# Changing an antibody Fv against RuvA

The target was the Holliday junction branch migration complex subunit RuvA, from Acidobacteriota.

Target (residues unprefixed): MSGYLRGRRLALEPERLVLDTNGVGYAVRIPLSTYFELDKLDPTAEIGLFIHTHVRADAIELFGFWTEAERTVFEHCLAVSGVGPRLAQVVLSGGSTTDLLNAIGGGNVAALTRIPGIGRKTAERMVLELREKAKTLLAEAGAEPPEAEPEAGREDEQEQAVSALVNLGYRASEAQRAVSRVLAEEPEMDFQELLRRSLRQLSRL

Starting Fv (heavy chain H:, light chain L:, each numbered sequentially): VH: QVQLQQSGGGSVKPGGSLKLSCSASGFSIEYDLMSWVRQTPEKRLEWVASMANESMIYYPDTVKGRFTISRDTVKNIVYLQMSSLRSEDTAMYYCVRFYGYKSYWGQGTTVTVSS VL: DVLLTQTPLSLPVSLGEQASISCRSSQSLLGLNGENQLEWYLQKPGQSPKLLIYKASNLASGVPDRFSGSGSGTDFTLKISRVEAEDLGIYYCFQETPYSMTFGGGTKLEIK

Predicted starting complex, target first:
């Protein structure tokens, strides 16, 4: 279920927003990229997010996105067996949406398995079920079709983090510097925390 | 206050080797992406190496296997070891720091490869 | 690899005229977040290149507002509304991927 919310932030954390919409505080789960866009804004600024409403028997969860394209990709990922909303959010946080669509459209199972929580069977299912949709979404964005399999070195979590930061709009040299600094502090960091701390470092500059 | 002071360079015959140095001051190179960019006699700019850390080292195919970027973080120096030099490697070589929305360039070091 | 093609290679102008330089990329530089990863540099005679424009359209610190950048995806343009003597030199477009850097071939802006 797709929607939209506009309001003012009451609380902002790396993966969580509380949005005041006319006196109602909505708890919204957000990708790290959306967090850093919001963190740049004046705390009193009005915010609009694209929303996916996920309904379960025991919960209603809101997932918010900075762009409609991000929400569309999230919803397609949800349609894949073995991909729930939390995993789909991780998928969107792990690299550029373009890189994700290129990996799916190109049949690159190995690249997809680098995403935390994505095993080989889930990655194969994503390719099987989403390949044609990924090609369509890439064509609508004006991107070139995938031409080659990624090189083996591109499976590194450092390189994934840099790619994600570049697709968020940071200069590649700055992204590489931020990732390098964070890893020097804690070399055993998981990918989401690496990305989160690198983004925070970049947003403070 | 940020300065990049280059040294090394010179003339060599094809197949020769040279090592360029870039001494940085006003910042630590330990976590920064340091790059080498060359300018050909035709005034084209060509990237030839970058290093952010020991796991993030990159080269274009034109120099991969022949050029090696390295550093000494204690002395705050970046190096470019050039081997198997060819006439097309003749250029002004710049050490570059890309930082924020600025770039800091060394003064340049001429490398000439001719018989 | 991403190729950047600049046109023209030489651009003679009179002082006070408008100048326009084109850069075409072999691959889209538009991120899904709506930002283009393209930069413009100026190298004045005897100097190293200096950043003029980042993310296709944002002026770097200290750059006069007679400079502007536009374009998206694969086609980008640098414009100078009124050329001054200090604007002469060679202009390069530039892009970074996580694994490489590419400069355009350069456009020499010179007095007609």
């Amino acid at each position: 279920m797709s929607g939209y919310l506009r309001g003012r932030r009451l609380a902002l954390e790396p993966e969580r927003l509380v949005l005041d919409t006319n006196g109602v505080g909505y708890a919204v789960r957000i990708p790290l990229s959306t967090y850093f866009e919001l963190d740049k804004l004046d705390p009193t600024a009005e915010i609009g997010l694209f929303i996916h409403t996920h309904v379960r028997a025991d919960a209603i969860e809101l997932f918010g996105f900075w762009t409609e394209a991000e929400r569309t990709v999230f919803e397609h990922c949800l349609a894949v067996s073995g991909v729930g909303p939390r995993l789909a959010q991780v998928v969107l946080s792990g690299g550029s949406t373009t890189d994700l669509l290129n990996a799916i459209g190109g049949g690159n199972v190995a690249a997809l398995t680098r995403i935390p929580g994505i095993g080989r069977k889930t990655a194969e299912r994503m390719v099987l079920e989403l390949r044609e949709k990924a090609k369509t979404l890439l064509a609508e964005a004006g991107a070139e079709p995938p031409e080659a399999e990624p090189e083996a070195g591109r499976e590194d979590e450092q390189e994934q983090a840099v790619s994600a930061l570049v697709n968020l709009g940071y200069r590649a040299s700055e992204a590489q510097r931020a990732v390098s600094r964070v890893l020097a502090e804690e070399p055993e960091m998981d990918f989401q925390e690496l990305l989160r701390r690198s983004l925070r470092q970049l947003s403070r500059l | 206050q940020v300065q990049l002071q280059q040294s090394g360079g010179g003339s060599v015959k094809p197949g020769g080797s040279l090592k360029l140095s870039c001494s940085a001051s006003g910042f630590s190179i330990e976590y920064d992406l340091m790059s080498w960019v060359r300018q050909t006699p035709e005034k084209r700019l060509e990237w030839v190496a970058s290093m952010a850390n020991e796991s993030m080292i990159y080269y274009p195919d034109t120099v991969k296997g022949r050029f090696t970027i390295s550093r000494d973080t204690v002395k705050n120096i970046v190096y470019l070891q050039m081997s198997s030099l060819r006439s097309e490697d003749t250029a002004m070589y710049y050490c570059v720091r890309f930082y924020g929305y600025k770039s800091y360039w060394g003064q340049g070091t001429t490398v000439t490869v001719s018989s | 690899d991403v190729l950047l093609t600049q046109t023209p290679l030489s651009l003679p102008v009179s002082l006070g005229e408008q100048a326009s330089i084109s850069c075409r990329s072999s691959q889209s530089l538009l991120g899904l977040n709506g930002e283009n990863q393209l930069e413009w540099y100026l190298q004045k005679p005897g100097q190293s290149p200096k950043l003029l424009i980042y993310k296709a359209s944002n002026l770097a610190s200290g750059v006069p507002d007679r400079f502007s950048g536009s374009g998206s995806g694969t086609d980008f343009t640098l414009k100078i509304s009124r050329v001054e003597a200090e604007d002469l030199g060679i202009y390069y477009c530039f892009q970074e991927t996580p694994y490489s850097m590419t400069f355009g071939g350069g456009t020499k802006l010179e007095i007609k």

Every structure and outcome here was predicted by computer rather than measured in an assay.

## L:Glu96→Tyr

L:Glu96, in CDR-L3, formed a salt bridge with Arg171 and hydrogen bonds to Ala172 and Ser173. The variant was predicted to bind more weakly than its parent, the starting design, which was kept. No reliable pose emerged, but a bulky, uncharged ring probably could not replace the carboxylate's polar network.

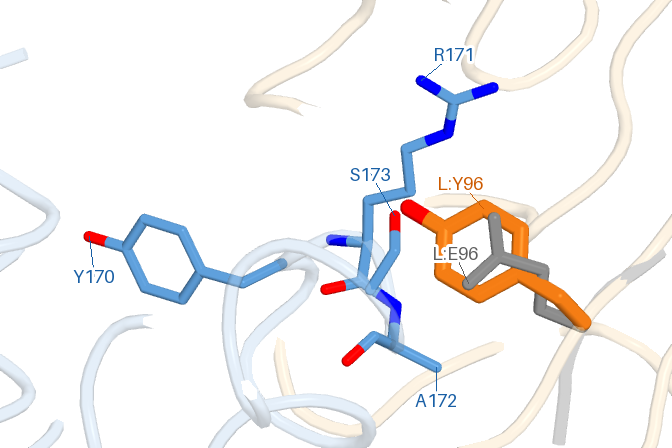
L:Glu96→Tyr overlaid on the parent's pose near Arg171 and Ser173, with the old side chain gray, the new orange and target residues blue. Only one of the repeated predictions is pictured each time, with dashes for its possible hydrogen bonds; only those that persist from model to model count as bonds in the text.

## H:Tyr31→Glu

H:Tyr31, in CDR-H1, rested against Arg181 and Ala184. Compared with the parent, the variant showed no change in predicted affinity and was set aside. Glutamate kept contact with Arg181, adding a backbone hydrogen bond but no salt bridge. The ring seemed dispensable.

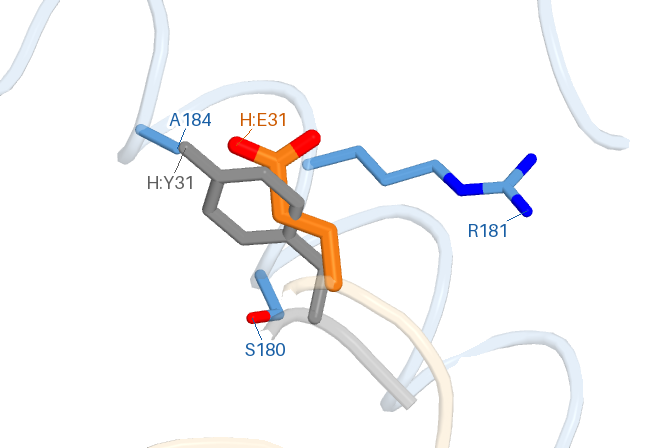
H:Tyr31→Glu beside Ser180, Arg181 and Ala184.

## H:Ala52→Val

H:Ala52, in CDR-H2, only grazed Gln176 and Ser180. With valine, modelled binding held steady, and the parent stayed. Valine reached both residues, but H:Leu33 lost contact with Gln176, so the extra bulk may simply have traded one contact for another.

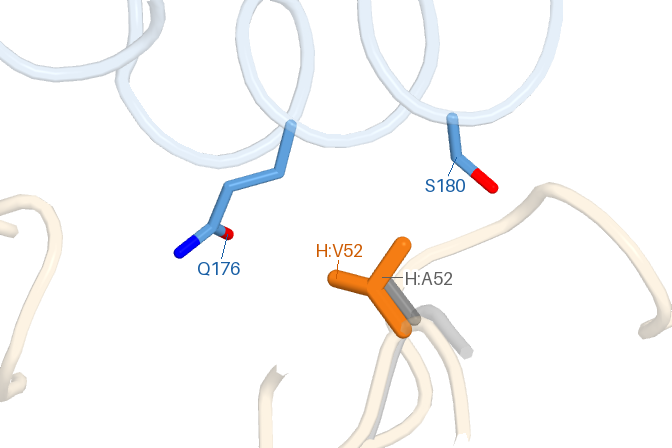
H:Ala52→Val overlaid on the variant's pose near Gln176 and Ser180.

## H:Tyr31→Asn + H:Asp32→Glu + H:Tyr99→His

H:Tyr31 lay against Arg181 and Ala184, while H:Asp32 and CDR-H3's H:Tyr99 both met Arg177, the aspartate through a salt bridge. The model estimated that these changes left binding about the same, and none was kept. H:Asn31 still touched Arg181, but the other two largely let go of Arg177. New contacts elsewhere, including a hydrogen bond from H:Ser55 to Gln158, may have compensated.

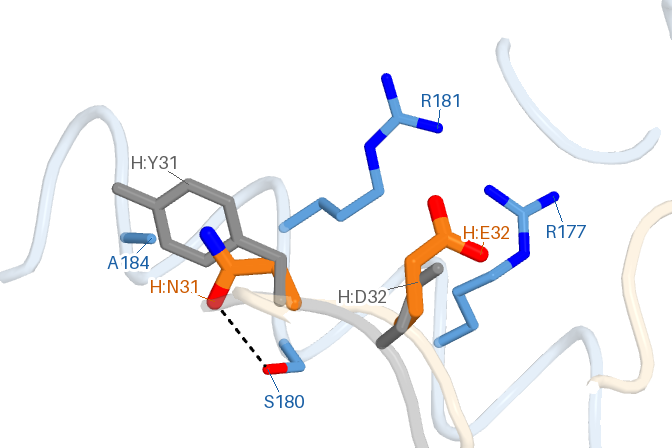
H:Tyr31→Asn + H:Asp32→Glu near Arg177 and Arg181.

## H:Tyr31→Phe + H:Ala52→Val + H:Ser55→Tyr

Alongside H:Tyr31 on Arg181 and Ala184, H:Ala52 brushed Gln176 and Ser180, and H:Ser55 brushed Gln158. This variant was expected to bind about as strongly as the parent, which remained. H:Phe31 added contact with Ser180, H:Val52 met Gln176 and H:Tyr55 leaned on Gln158. However, H:Leu33 and H:Met56 lost contacts, again suggesting that larger side chains merely redistributed the packing.

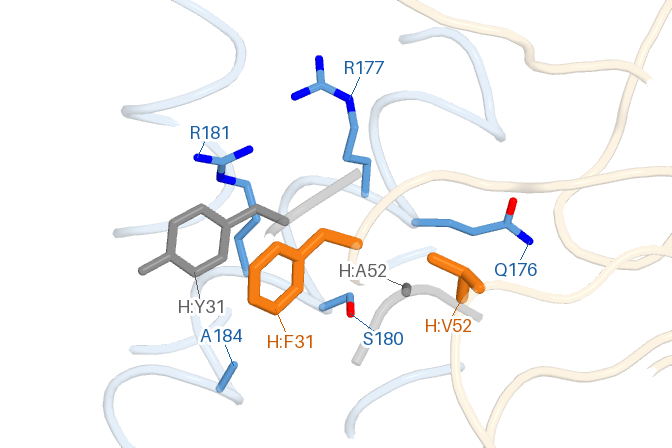
H:Tyr31→Phe + H:Ala52→Val near Gln176, Ser180 and Arg181.

## H:Ala52→Thr

H:Ala52 offered Gln176 and Ser180 only a distant methyl group. Relative to the parent, the threonine variant gained predicted affinity and became the new parent. H:Thr52 both packed against Gln176 and hydrogen-bonded to it, while H:Tyr58 gained a hydrogen bond to Glu159. Threonine is about the size of valine, so its hydroxyl was the likely advantage.

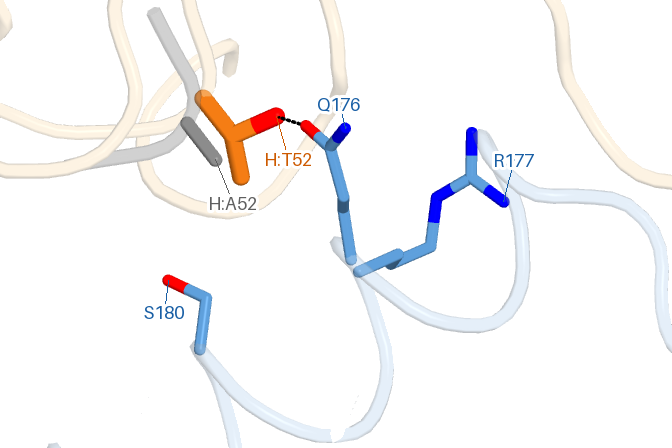
H:Ala52→Thr beside Gln176 and Ser180.

## L:Glu96→Ile

L:Glu96 linked Arg171, Ala172 and Ser173 through charge and hydrogen bonds. With isoleucine, computed binding deteriorated, and the change was dropped. Only packing against Ala172 survived at this position. Together with the tyrosine result, this suggested that the site needed the carboxylate rather than just something to fill it.

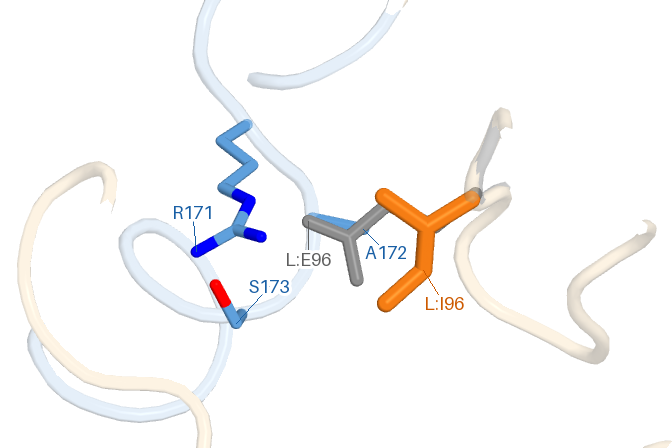
L:Glu96→Ile overlaid on the variant's pose near Arg171, Ala172 and Ser173.

## H:Tyr31→His

In the current parent, H:Tyr31 lay across Ser180, Arg181 and Ala184. The model estimated that histidine boosted binding, and the change was carried forward. H:His31 gave up Ala184 but hydrogen-bonded to Ser180. Glutamate, asparagine and phenylalanine had not made that bond in the earlier parent, making it a plausible source of the gain.

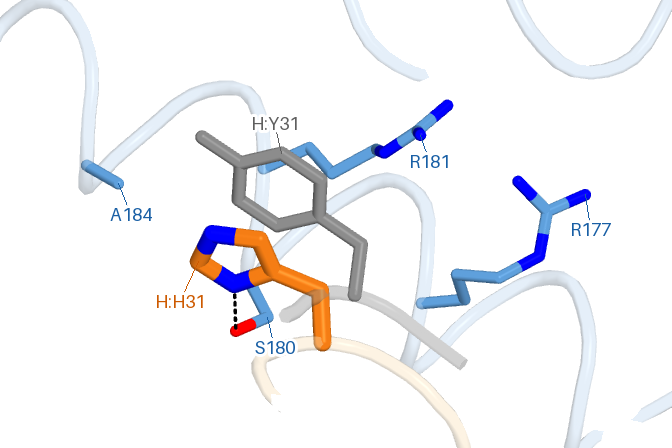
H:Tyr31→His beside Ser180, Arg181 and Ala184.

## H:Leu33→Phe + H:Tyr99→His + L:Phe94→Val

H:Leu33 touched Ser173, H:Tyr99 rested on Arg177, and L:Phe94 skimmed Arg171. The variant was predicted to bind about as well as the parent and was not adopted. H:Phe33 extended to Gln176, H:His99 stayed on Arg177, and L:Val94 had no lasting target contact. These modest packing shifts apparently mattered little or cancelled out.

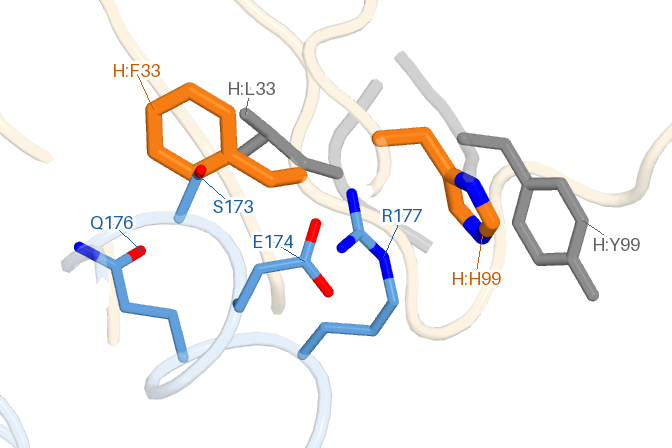
H:Leu33→Phe + H:Tyr99→His near Ser173, Gln176 and Arg177.

## L:Pro98→Val

L:Pro98, in CDR-L3, sat against the helical residues Val162, Ser163 and Val166, with its backbone hydrogen-bonded to Gln176. The variant showed no change in modelled affinity, so the parent stood. Valine reproduced all these contacts, suggesting that a compact nonpolar side chain sufficed without proline's ring.

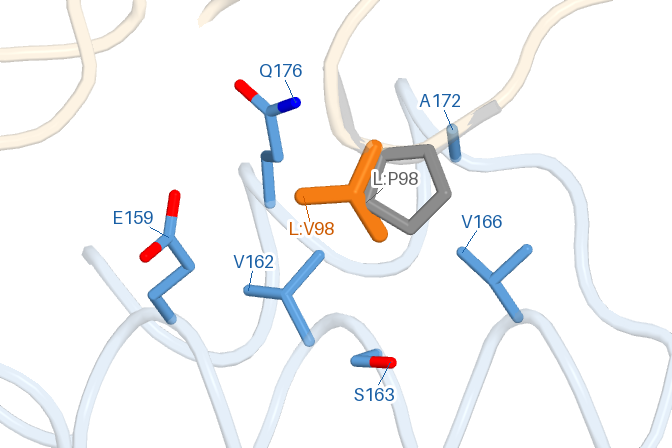
L:Pro98→Val overlaid on the variant's pose near Val162, Val166 and Gln176.

## H:Tyr101→Ile + L:Glu39→Gln + L:Phe94→His

All three original residues bordered Arg171: H:Tyr101 packed against it, L:Glu39 formed a salt bridge, and L:Phe94 made a glancing contact. Predicted binding held steady, and the changes were left behind. L:Gln39 and L:His94 scarcely reached the arginine, but the backbones of H:Ile101 and H:Gly100 gained hydrogen bonds to it. These may have offset the lost salt bridge.

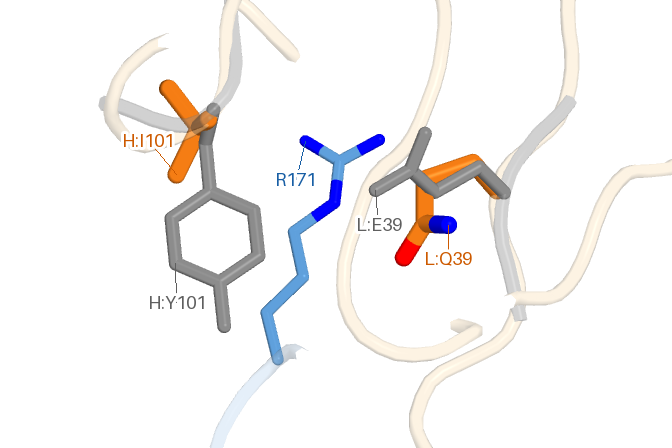
H:Tyr101→Ile + L:Glu39→Gln overlaid on the variant's pose near Arg171.

## H:Leu33→Arg + L:Pro98→Val + L:Tyr99→Arg

H:Leu33 touched Ser173, L:Pro98 covered Val162, Ser163 and Val166, and L:Tyr99 lay against Glu159. The model estimated that the combination strengthened binding, making it the new parent. H:Arg33 hydrogen-bonded to Gln176, L:Val98 additionally reached Glu159, and L:Arg99 formed a salt bridge with that glutamate. Because the valine alone had been neutral, the arginines' polar contacts were the likelier cause, though neither was tested separately.

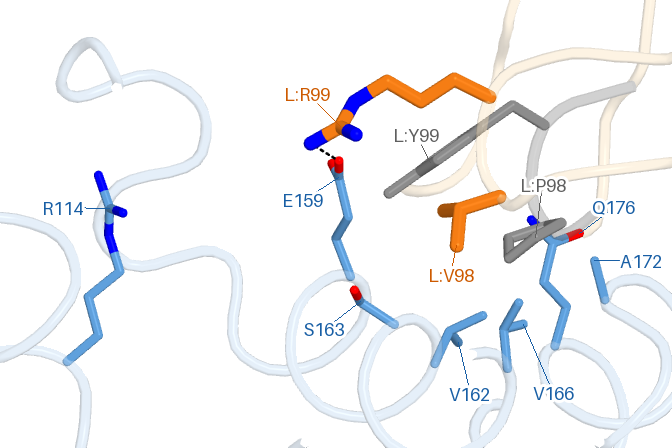
L:Pro98→Val + L:Tyr99→Arg near Glu159, Val162 and Val166.

## L:Glu39→Arg

L:Glu39, in CDR-L1, was paired with the positive charge of Arg171. This variant was predicted to bind far more weakly than the parent and was discarded. The model found no dependable pose. Neutral glutamine had been tolerated in a combination, so repulsion or crowding between two arginines was a likelier explanation than loss of the salt bridge alone.

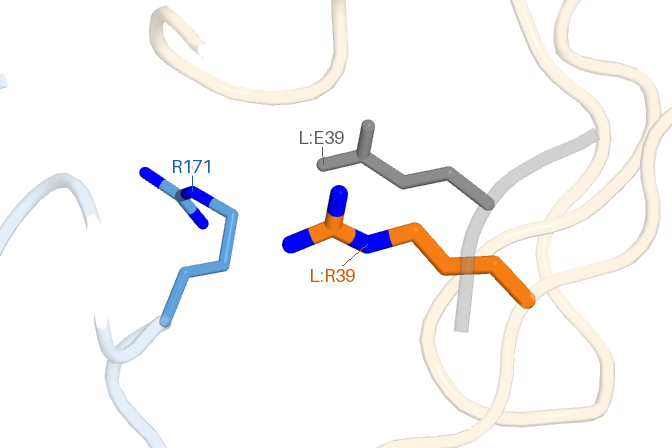
L:Glu39→Arg with the target's Arg171.

## H:Gly100→Val

H:Gly100, in CDR-H3, hydrogen-bonded to Glu174 through its backbone. Against the parent, the variant showed no shift in computed affinity, and glycine was retained. Valine preserved the bond and added packing against Glu174 and Leu205. There was evidently room for a side chain, but the contacts did not explain why it brought no gain.

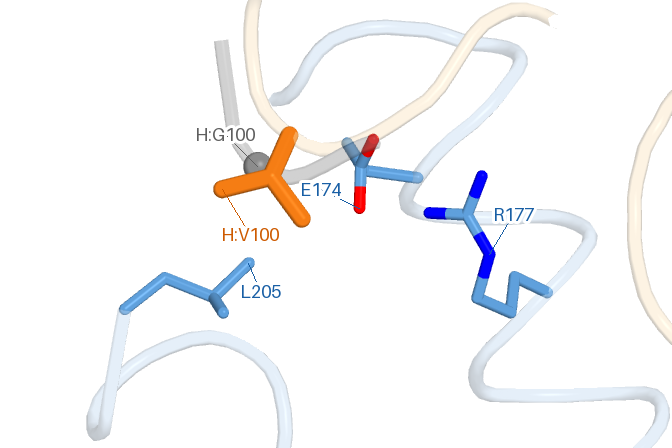
H:Gly100→Val beside Glu174, Arg177 and Leu205.

## H:Asp32→Gly + H:Met56→Ser + H:Tyr58→Phe + H:Phe98→Asn

H:Asp32 now only grazed Arg177, while H:Met56 spanned Gln158, Val162, Gln176 and Val179. H:Tyr58 hydrogen-bonded to Glu159, and H:Phe98 rested on Arg171. Modelled binding deteriorated sharply, and the parent was kept. The Fv took a different pose, with H:Gly32 and H:Ser56 brushing another part of RuvA and the other two making no stable contact. Removing so much packing along with a hydroxyl probably undermined the original fit, but no single change could be blamed.

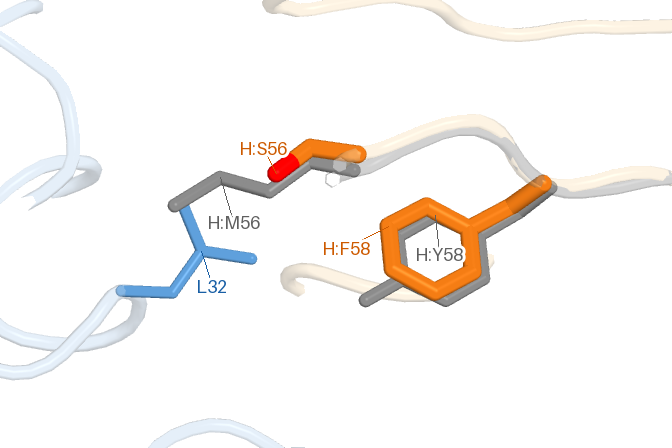
H:Met56→Ser + H:Tyr58→Phe overlaid on the variant's pose near the target's Leu32.

## H:Lys102→Gly + L:Gly31→Ala + L:Leu32→Arg + L:Thr97→Gly

L:Leu32, in CDR-L1, packed against Leu168 and made backbone hydrogen bonds with Asn167 and Leu168. The others touched lightly: H:Lys102 at Arg171, L:Gly31 at Asn167 through Gly169, and L:Thr97 at Ala172. The model estimated that these changes boosted binding, and all were kept.

L:Arg32 stayed on Asn167 and Leu168 while reaching another loop, where it met Ser96 and hydrogen-bonded to the Gly95 backbone. H:Gly102 made a backbone hydrogen bond to Arg171, whereas L:Ala31 and L:Gly97 remained marginal. The wider reach and new bonds may have helped, but their contributions were not separated.

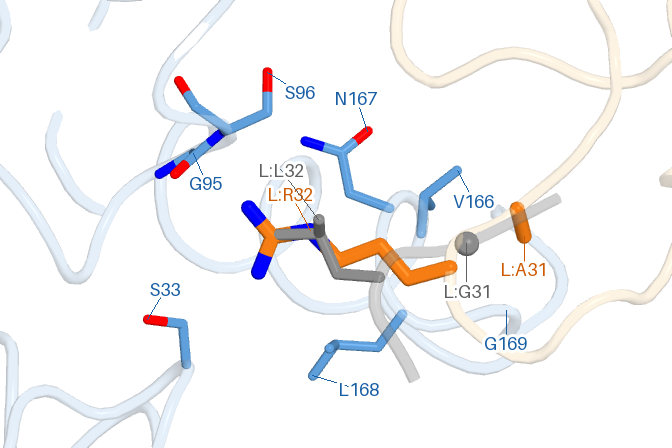
L:Leu32→Arg + L:Gly31→Ala near Gly95, Ser96, Asn167 and Leu168.

## The resulting design

That variant was the best overall, with a confidently modelled interface and far stronger predicted binding than the start. It carried H:Tyr31→His + H:Leu33→Arg + H:Ala52→Thr + H:Lys102→Gly + L:Gly31→Ala + L:Leu32→Arg + L:Thr97→Gly + L:Pro98→Val + L:Tyr99→Arg.

Final Fv: VH: QVQLQQSGGGSVKPGGSLKLSCSASGFSIEHDRMSWVRQTPEKRLEWVASMTNESMIYYPDTVKGRFTISRDTVKNIVYLQMSSLRSEDTAMYYCVRFYGYGSYWGQGTTVTVSS VL: DVLLTQTPLSLPVSLGEQASISCRSSQSLLARNGENQLEWYLQKPGQSPKLLIYKASNLASGVPDRFSGSGSGTDFTLKISRVEAEDLGIYYCFQEGVRSMTFGGGTKLEIK

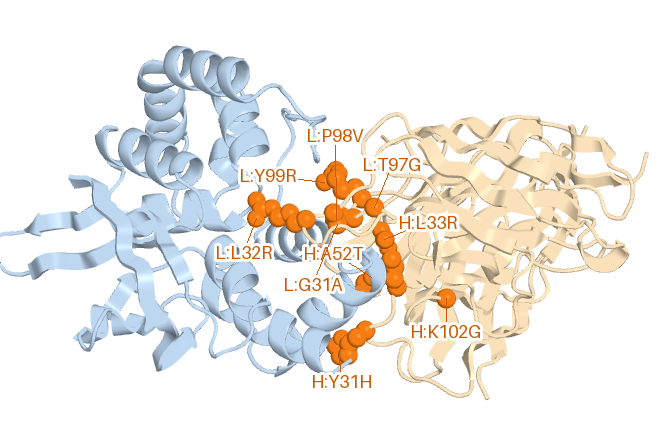
The whole complex, with RuvA pale blue, the Fv pale orange and side chains that differ from the start as orange spheres.

## What the predictions favored against RuvA

The predictions favored an acidic setting for Arg171, supplied by L:Glu96 and L:Glu39 and supported by the CDR-H3 backbone. Along the neighboring helix, they favored well-placed hydrogen bonds: H:Thr52 to Gln176 and H:His31 to Ser180, each beneficial as a single change.

Arginines at H:33, L:99 and L:32 were favored within combinations, reaching Gln176, Glu159 and the Gly95 backbone respectively. The Val162 and Val166 patch accepted either proline or valine at L:98.

The predictions argued against hydrophobic replacements at L:96, a positive charge at L:39, and trimming H:Asp32, H:Met56, H:Tyr58 and H:Phe98 together. Extra nonpolar bulk generally brought no computed gain, whereas every improved variant added a hydrogen bond or salt bridge.